# A minibinder against an HTH AsnC-type domain protein

The starting design was a 70-residue minibinder that laid one strand along a strand of its target, an HTH asnC-type domain-containing protein from Candidatus Bathyarchaeota, and brought a loop and a helix against the neighbouring surface. All structures and outcomes here were computed, so every verdict on binding is a prediction from a modelled interface.

Target: MDSKDKQILQLLKKNGRESYGNLGKKVGLSEGAIRKRIKTLRNSGIIRKFTIKIGEVEGTEAIILLATSPSSPTQEVSKRIKEISNVETIYEVTGEYDIIAVITGMNIVEVNECIEKIRRVKGIMKTNTMIVLRSW

Starting design: SLAAEIRRLKRRLRRNGVNVRLADPSDGSMAYIDVDDWTGLSDESLALLDALVAFARQYIEEIEEEAEEQ

Here is the predicted structure of the unmutated complex.
């Protein structure tokens, strides 16, 4: 992944509906070159999906911090949590907690159901939950 | 007021054993509701949390609108 790919990713993060022609003008590449690079980024998994961000008025987003047991490999816990519906993203981190899970649901009830499934995963010692009110 | 409604909801949640914390939105740091222990929440607690989210979002909007006038 080169500097042109990084520029394309940054522009798409700001506007995922940016036309390939406009991307080309901003990055200094032809429309065809942009199309090829985006296809490669998608096929390699660097671009996972094009999606929308829904405002906080619709739906509920929560962030769960998880501490894993020393006897449970963090990677194994992460893999189990990733399989749970409504888990959008998982980060393995350092510090007091080992895993951050981002959850989305239509409402608090769906979020609660997801949290209860997560809490049943073997190897989780403690959790802390934050309901997202606004994201910038 | 929204602040009064939020305080009332927090007290009701605390009576149900659910402790929550909101950052002060006037300093621009409030982005979430921190729920101390999400264990076996009752239907009442879930409804209270849902209401708290709605009121807190309205409160943030009011503060942000006031800041834009500055």
């Amino acid at each position: 992944m080169d500097s042109k790919d990084k520029q394309i990713l940054q522009l798409l993060k700001k506007n995922g509906r940016e036309s390939y022609g406009n991307l080309g003008k901003k990055v200094g590449l032809s429309e065809g070159a942009i199309r090829k690079r985006i296809k490669t980024l998608r096929n390699s998994g660097i671009i996972r999906k094009f999606t929308i961000k829904i405002g906080e008025v619709e739906g509920t987003e929560a962030i769960i911090l998880l501490a894993t047991s020393p006897s449970s490999p963090t990677q194994e816990v992460s893999k189990r949590i990733k399989e749970i519906s409504n888990v959008e993203t998982i980060y393995e981190v350092t510090g007091e907690y080992d895993i951050i899970a981002v959850i989305t649901g239509m409402n608090i009830v769906e979020v609660n159901e997801c949290i209860e499934k997560i809490r049943r995963v073997k190897g989780i010692m403690k959790t802390n939950t934050m309901i997202v009110l606004r994201s910038w | 007021s929204l602040a009064a409604e939020i305080r009332r909801l927090k007290r009701r949640l605390r009576r149900n054993g659910v402790n929550v914390r909101l950052a002060d939105p006037s300093d621009g740091s409030m982005a979430y509701i921190d729920v101390d222990d999400w264990t076996g929440l009752s239907d009442e607690s879930l409804a209270l949390l849902d209401a708290l989210v709605a009121f807190a979002r309205q409160y943030i909007e009011e503060i942000e609108e006031e800041a834009e006038e500055q």

Residues numbered above 100 belong to the target, and the others to the binder unless stated otherwise. In the binder's second strand, Ala31, Ile33 and Val35 formed backbone hydrogen bonds with Leu133, Ile131 and Thr129. In the following loop, Trp38 lay among Asn112, Ile115, Thr129 and Ile131. The second helix ran from Leu46, beside Ile108, to Glu64, which formed a salt bridge with Arg134.

Each variant was made from, and compared with, the best design so far, called the reference.

## The second helix and the loop before it

With D50P in the second helix, the modelled interface deteriorated. Proline touched Ile108 as aspartate had, but further along Val53 lost Ile131, Ile60 lost Leu133, and Arg57 lost its hydrogen bond to Val132. Proline lacks a backbone amide hydrogen and probably distorted the helix.

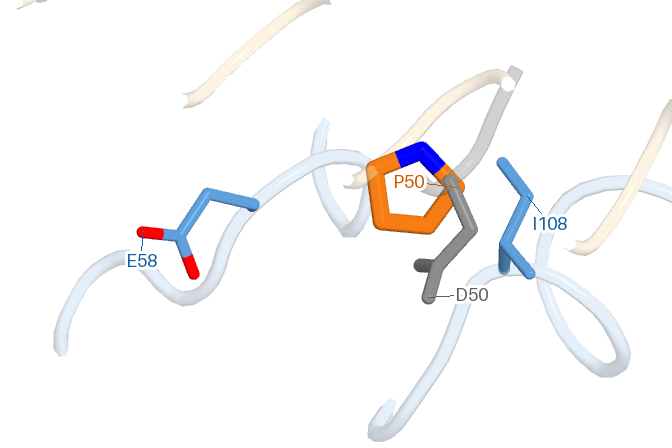
D50P near target Glu58 and Ile108, with the old side chain gray, the new one orange and target residues blue. Each close-up shows one of several predicted models, with close polar atoms joined by dashes; the text counts only contacts that most of the models share.

The loop edit G40D left the modelled interface about the same, and the reference stood. The backbone hydrogen bond to Glu116 survived, and placing a carboxylate near that like charge carried no evident net cost.

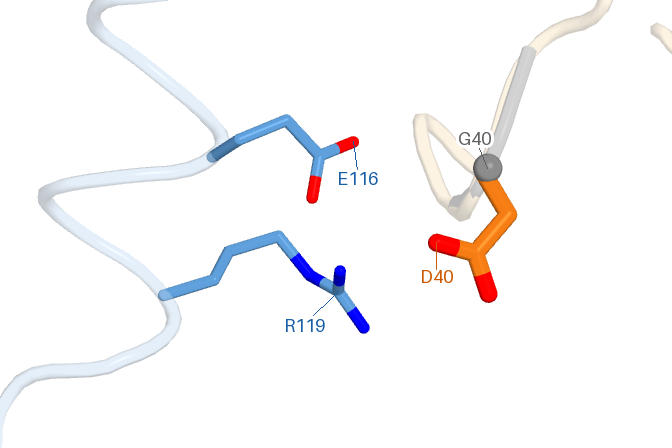
G40D with target Glu116 and Arg119.

## The paired strand and its flanks

M30Y, V35Y, V53I and R57I together made the modelled interface deteriorate sharply. Tyr35 kept its backbone pairing but lost valine's contact with Ile131. In the helix, Ile53 no longer reached Leu133, and Ile57 could not reproduce arginine's hydrogen bonds to the Val132 and Leu133 backbone. Ala31 also came unpaired. No single edit could be blamed.

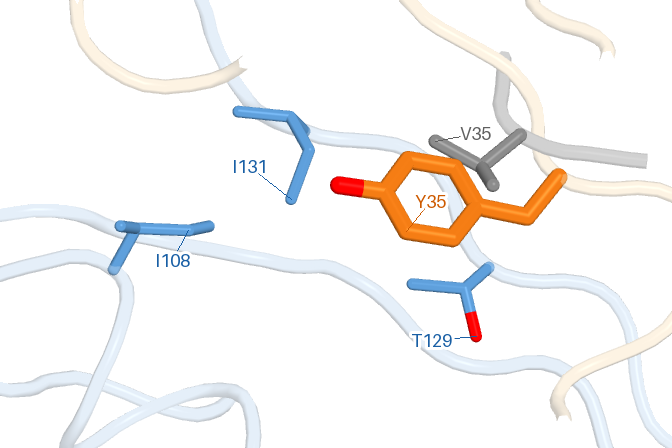
V35Y with target Ile108, Thr129 and Ile131.

A large deterioration also followed M30Y, V35E, L46I and E64Q. Glu35 lay against Lys126 instead of pairing with Thr129, Ala31 and Ile33 lost their pairing too, and neutral Gln64 gave up the Arg134 salt bridge. A charge at a formerly hydrophobic position may have helped displace the strand.

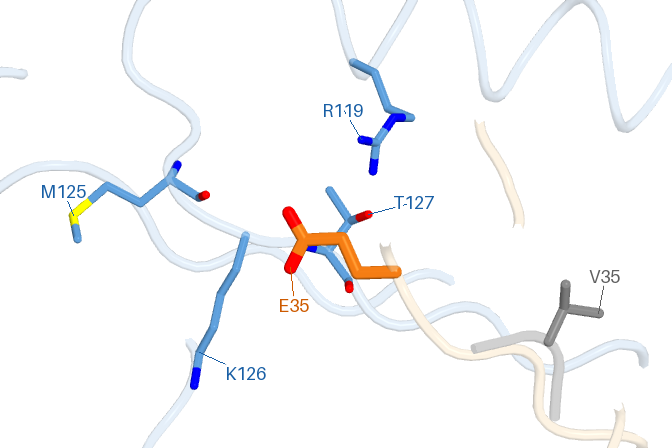
V35E near target Met125, Lys126 and Thr127, with the old binder laid onto the new pose.

L46F, early in the second helix, was enough alone to make the modelled interface deteriorate greatly. Phenylalanine kept leucine's contacts with Ile108 and Asn112 and added Val109, but Val53 parted from Ile131. The larger ring may have shifted the helix.

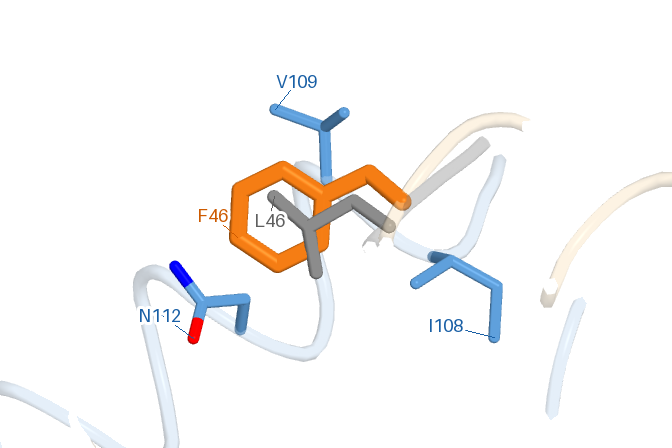
L46F with target Ile108, Val109 and Asn112.

With I33E, in the middle of the strand, the modelled interface deteriorated severely. Isoleucine had paired with Ile131 and rested against Leu133, whereas glutamate did neither and only grazed Thr129. This hydrophobic patch was probably a costly place to bury a charge.

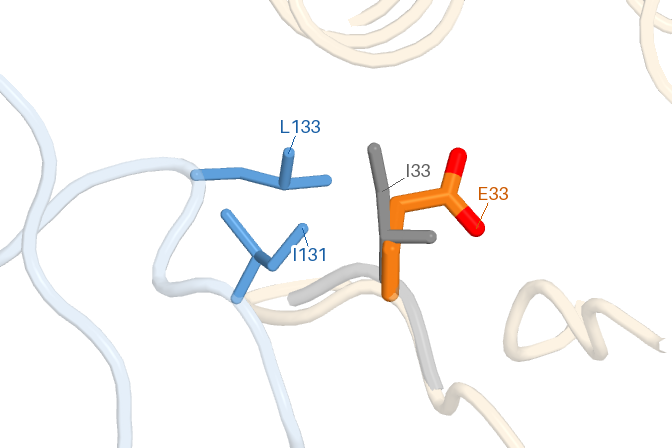
I33E with target Ile131 and Leu133.

## The strand and the loops at either end

Combining A31V, Y32Q, I33V and W38F caused a large deterioration. Phe38 retained tryptophan's packing partners but, lacking the ring NH, lost the hydrogen bond to Asn112. Positions 31 and 33 also lost their backbone pairing, even though valine generally suits strands.

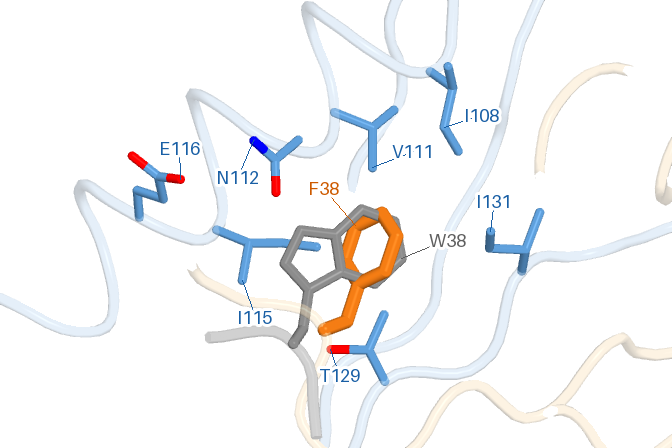
W38F among target Ile108, Asn112, Ile115, Thr129 and Ile131.

Under A31F, W38M, T39N and G40N, the modelled interface deteriorated. Phe31 gained contacts with Arg134 and Trp136, and Asn39 still bonded to Arg119. However, Met38 lost the Asn112 hydrogen bond and the Ile131 contact, and Asn40 lost the bond to Glu116. The losses in the loop apparently outweighed the gains.

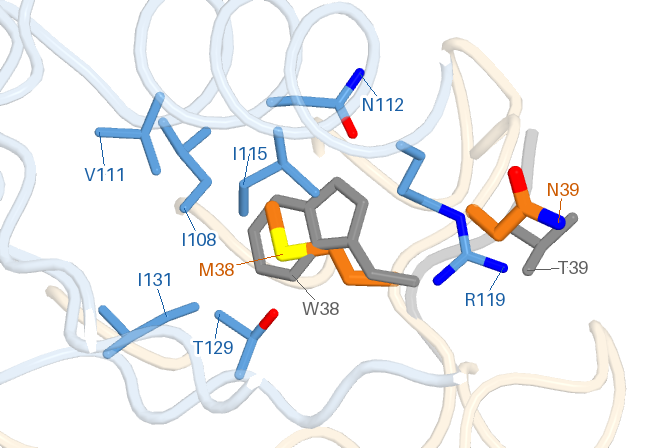
W38M and T39N with target Asn112, Ile115, Arg119 and Ile131.

With D34N, G40D, D50A and A56G, the modelled interface improved, and this variant became the reference. Asn34 kept the hydrogen bond to Asn128 and Asp40 the one to Glu116, while the smaller Ala50 and Gly56 in the helix only brushed Ile108 and Leu133. These contacts did not explain the gain. G40D alone had changed little, which suggested a role for the other edits or their combination.

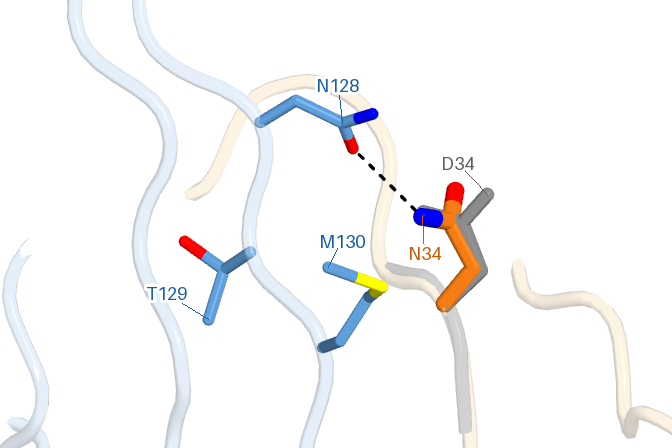
D34N with target Asn128, Thr129 and Met130.

P25S, in the loop before the strand, improved the modelled interface and was carried forward into the reference. Neither proline nor serine touched the target steadily, but Ser29 now formed a backbone hydrogen bond with Trp136, and Ala31 settled against that residue. Removing proline's constraint may have let the loop extend the strand pairing.

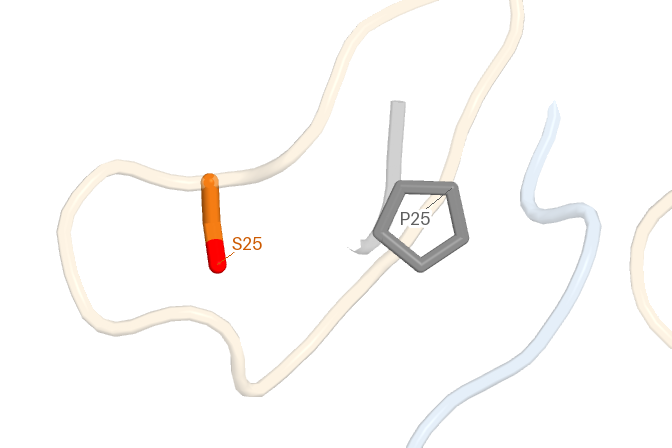
P25S, with the old binder laid onto the new pose.

The modelled interface deteriorated steeply with G28S, Y32F, I33H and L41M.

Phe32 reached beyond Met130 to the target's Ile63 and Val132, and His33 kept isoleucine's contacts. Yet Ser29 lost its bond to Trp136, and Ala31 lost its hold on Arg134 and Trp136. Replacing the flexible Gly28 may have reshaped the loop, though this variant did not isolate that edit.

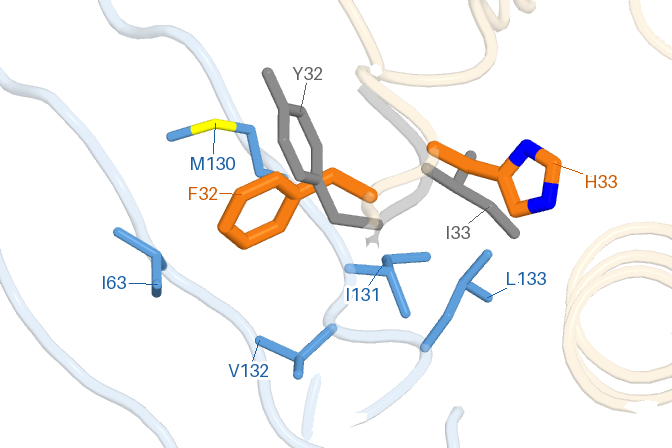
Y32F and I33H with target Ile63 and Met130 through Leu133.

S29M, Y32T, I33L and V35L likewise produced a large deterioration. Backbone pairing held at positions 29, 33 and 35, and Met29 added packing against Trp136. Against that, Ala31 left Trp136, Asn34 lost its bond to Asn128, and Asp40 lost a salt bridge it had made with Arg119 in the reference. Leucine may have suited the strand less well than the beta-branched residues it replaced.

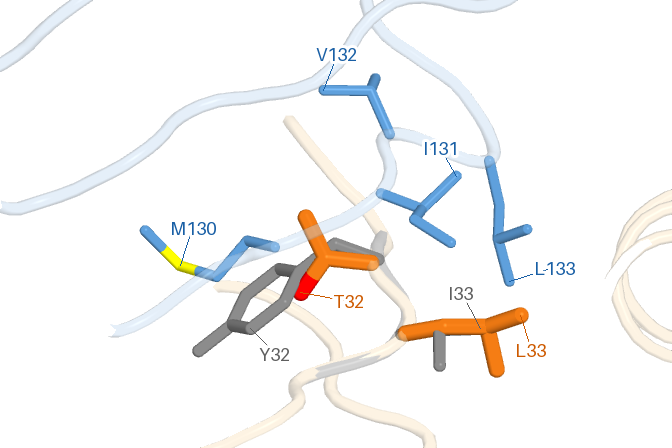
Y32T and I33L with target Met130 through Leu133.

## The helix face and the ends of the strand

After D37V, L46T, R57S and E61R, the modelled interface deteriorated greatly. Thr46 touched Val109 in place of Ile108 and Asn112. Serine was presumably too short to replace Arg57, which had hydrogen-bonded to the target's backbone at Gly59, Val132 and Leu133. Positions 37 and 61 had little contact before or after.

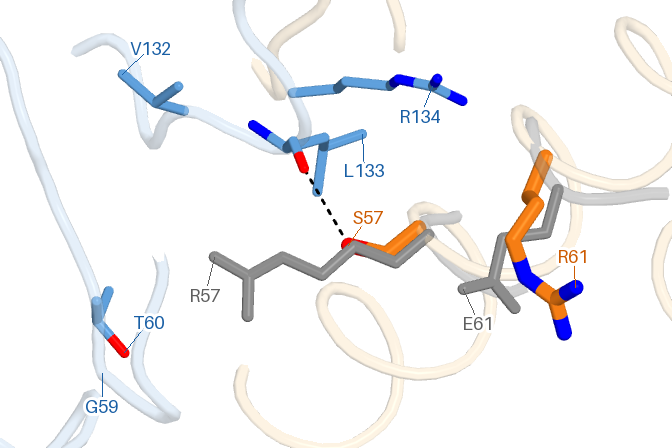
R57S and E61R with target Gly59, Val132, Leu133 and Arg134.

Trimming a strand side chain with M30A made the modelled interface deteriorate. In the reference, Met30 lay against the target's Ile63 and Val132, while alanine merely skimmed Arg134. The lost hydrophobic contact was the likely cause, along with Ala31 slipping off Trp136.

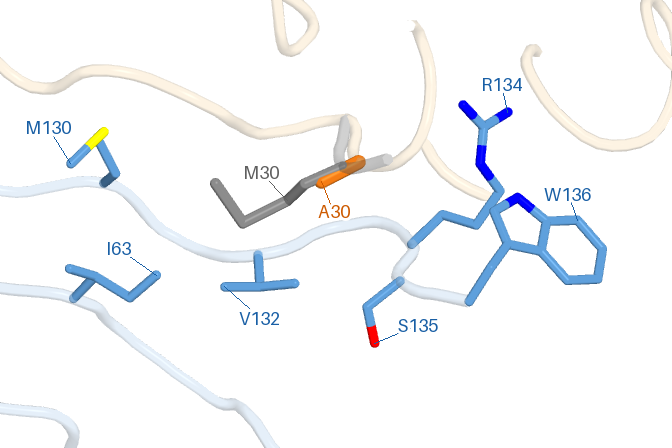
M30A with target Ile63, Val132, Arg134 and Trp136.

G28V, W38Q, T39E and D43P brought a deterioration as well. Gln38 hydrogen-bonded to Thr127 and abandoned the pocket that tryptophan had filled. Glu39 made a backbone hydrogen bond to Arg119, but Asp40 lost its bond to Glu116. The new polar contacts seemingly did not repay the loss of a large buried ring.

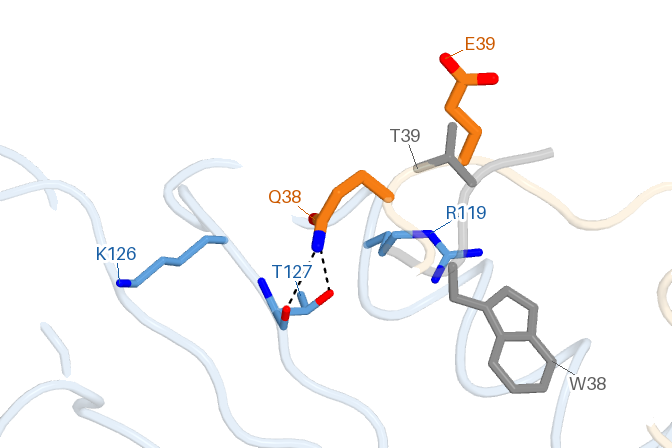
W38Q and T39E near target Arg119, Lys126 and Thr127, with the old binder laid onto the new pose.

With L22E, Y32A, L49I and V53A, the modelled interface deteriorated heavily. Ala32 lost tyrosine's contact with Met130, and Ala53 scarcely reached Ile131 and Leu133. Ser29 and Met30 lost their contacts too. Stripping hydrophobic bulk from both strand and helix plausibly contributed, as might the new charge in the first strand.

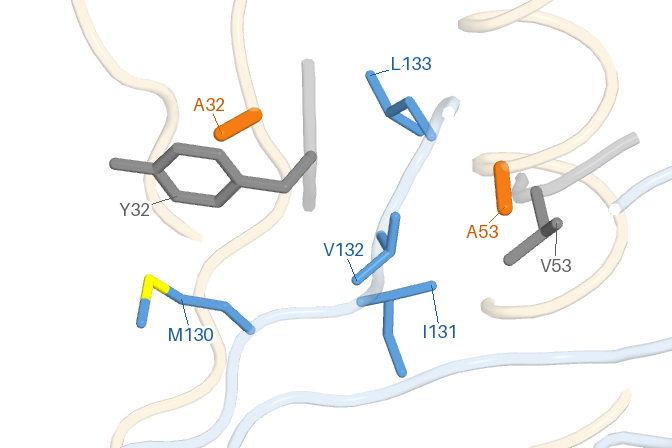
V53A and Y32A with target Met130 through Leu133.

The single loop edit G28P led to a large deterioration. Glycine had hardly touched Trp136, and proline gained a backbone hydrogen bond to Arg134. However, Ser29 came away from Trp136, and Met30 from the target's Ile63 and Val132. Glycine probably allowed a backbone shape that positioned these neighbours.

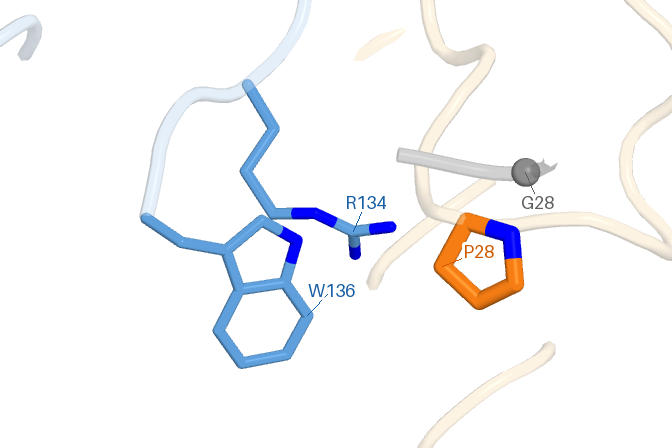
G28P near target Arg134 and Trp136, with the old binder laid onto the new pose.

## The middle of the second helix

F55V left the modelled interface essentially unchanged and was not kept. Neither side chain had steady contact with the target, and a new contact between Leu22 and Leu133 brought no clear benefit.

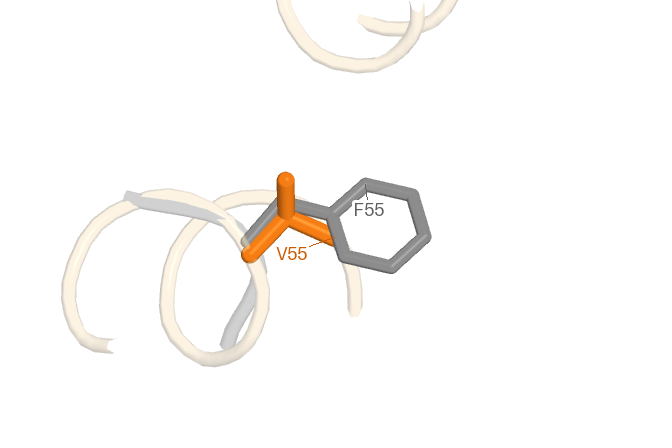
F55V in the binder.

A51R made no appreciable difference either, so the reference stayed. Like alanine, arginine found no lasting partner on the target, which probably explained why its size and charge were tolerated.

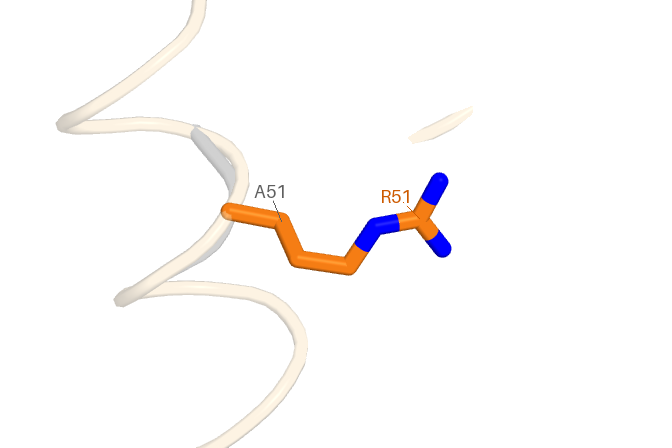
A51R in the binder.

## The interface as a whole

The best design was the reference established by P25S, which also carried D34N, G40D, D50A and A56G. Its modelled interface was greatly improved over the start and was predicted with confidence.

Final design: SLAAEIRRLKRRLRRNGVNVRLADSSDGSMAYINVDDWTDLSDESLALLAALVAFGRQYIEEIEEEAEEQ

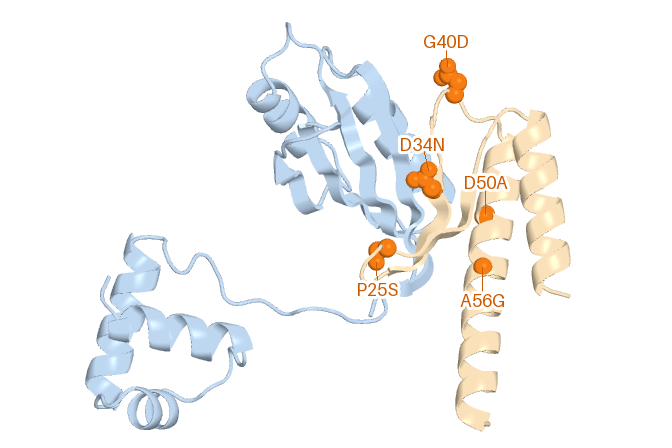
The final complex, with the target pale blue, the binder pale orange and side chains that differ from the start as orange spheres.

The predictions favored a binder strand paired along the target from Thr129 to Arg134, extended by Ser29 to Trp136. That strand did best with a long hydrophobic side chain at 30, alanine at 31, an aromatic at 32, a hydrogen-bonding residue at 34 and beta-branched hydrophobics at 33 and 35. Beside it, Trp38 supplied both bulk and a hydrogen bond, while Thr39 and Asp40 met Arg119 and Glu116. On the helix, the favored residues were the aliphatic Leu46, Val53 and Ile60, with Arg57 reaching the target backbone and Glu64 facing Arg134.

The predictions disfavored proline at 25, 28 or 50, a negative charge at 33, phenylalanine at 46 and alanine at 30. Every variant that replaced Val35, Trp38 or Arg57 also fared worse, although those positions were only changed alongside others.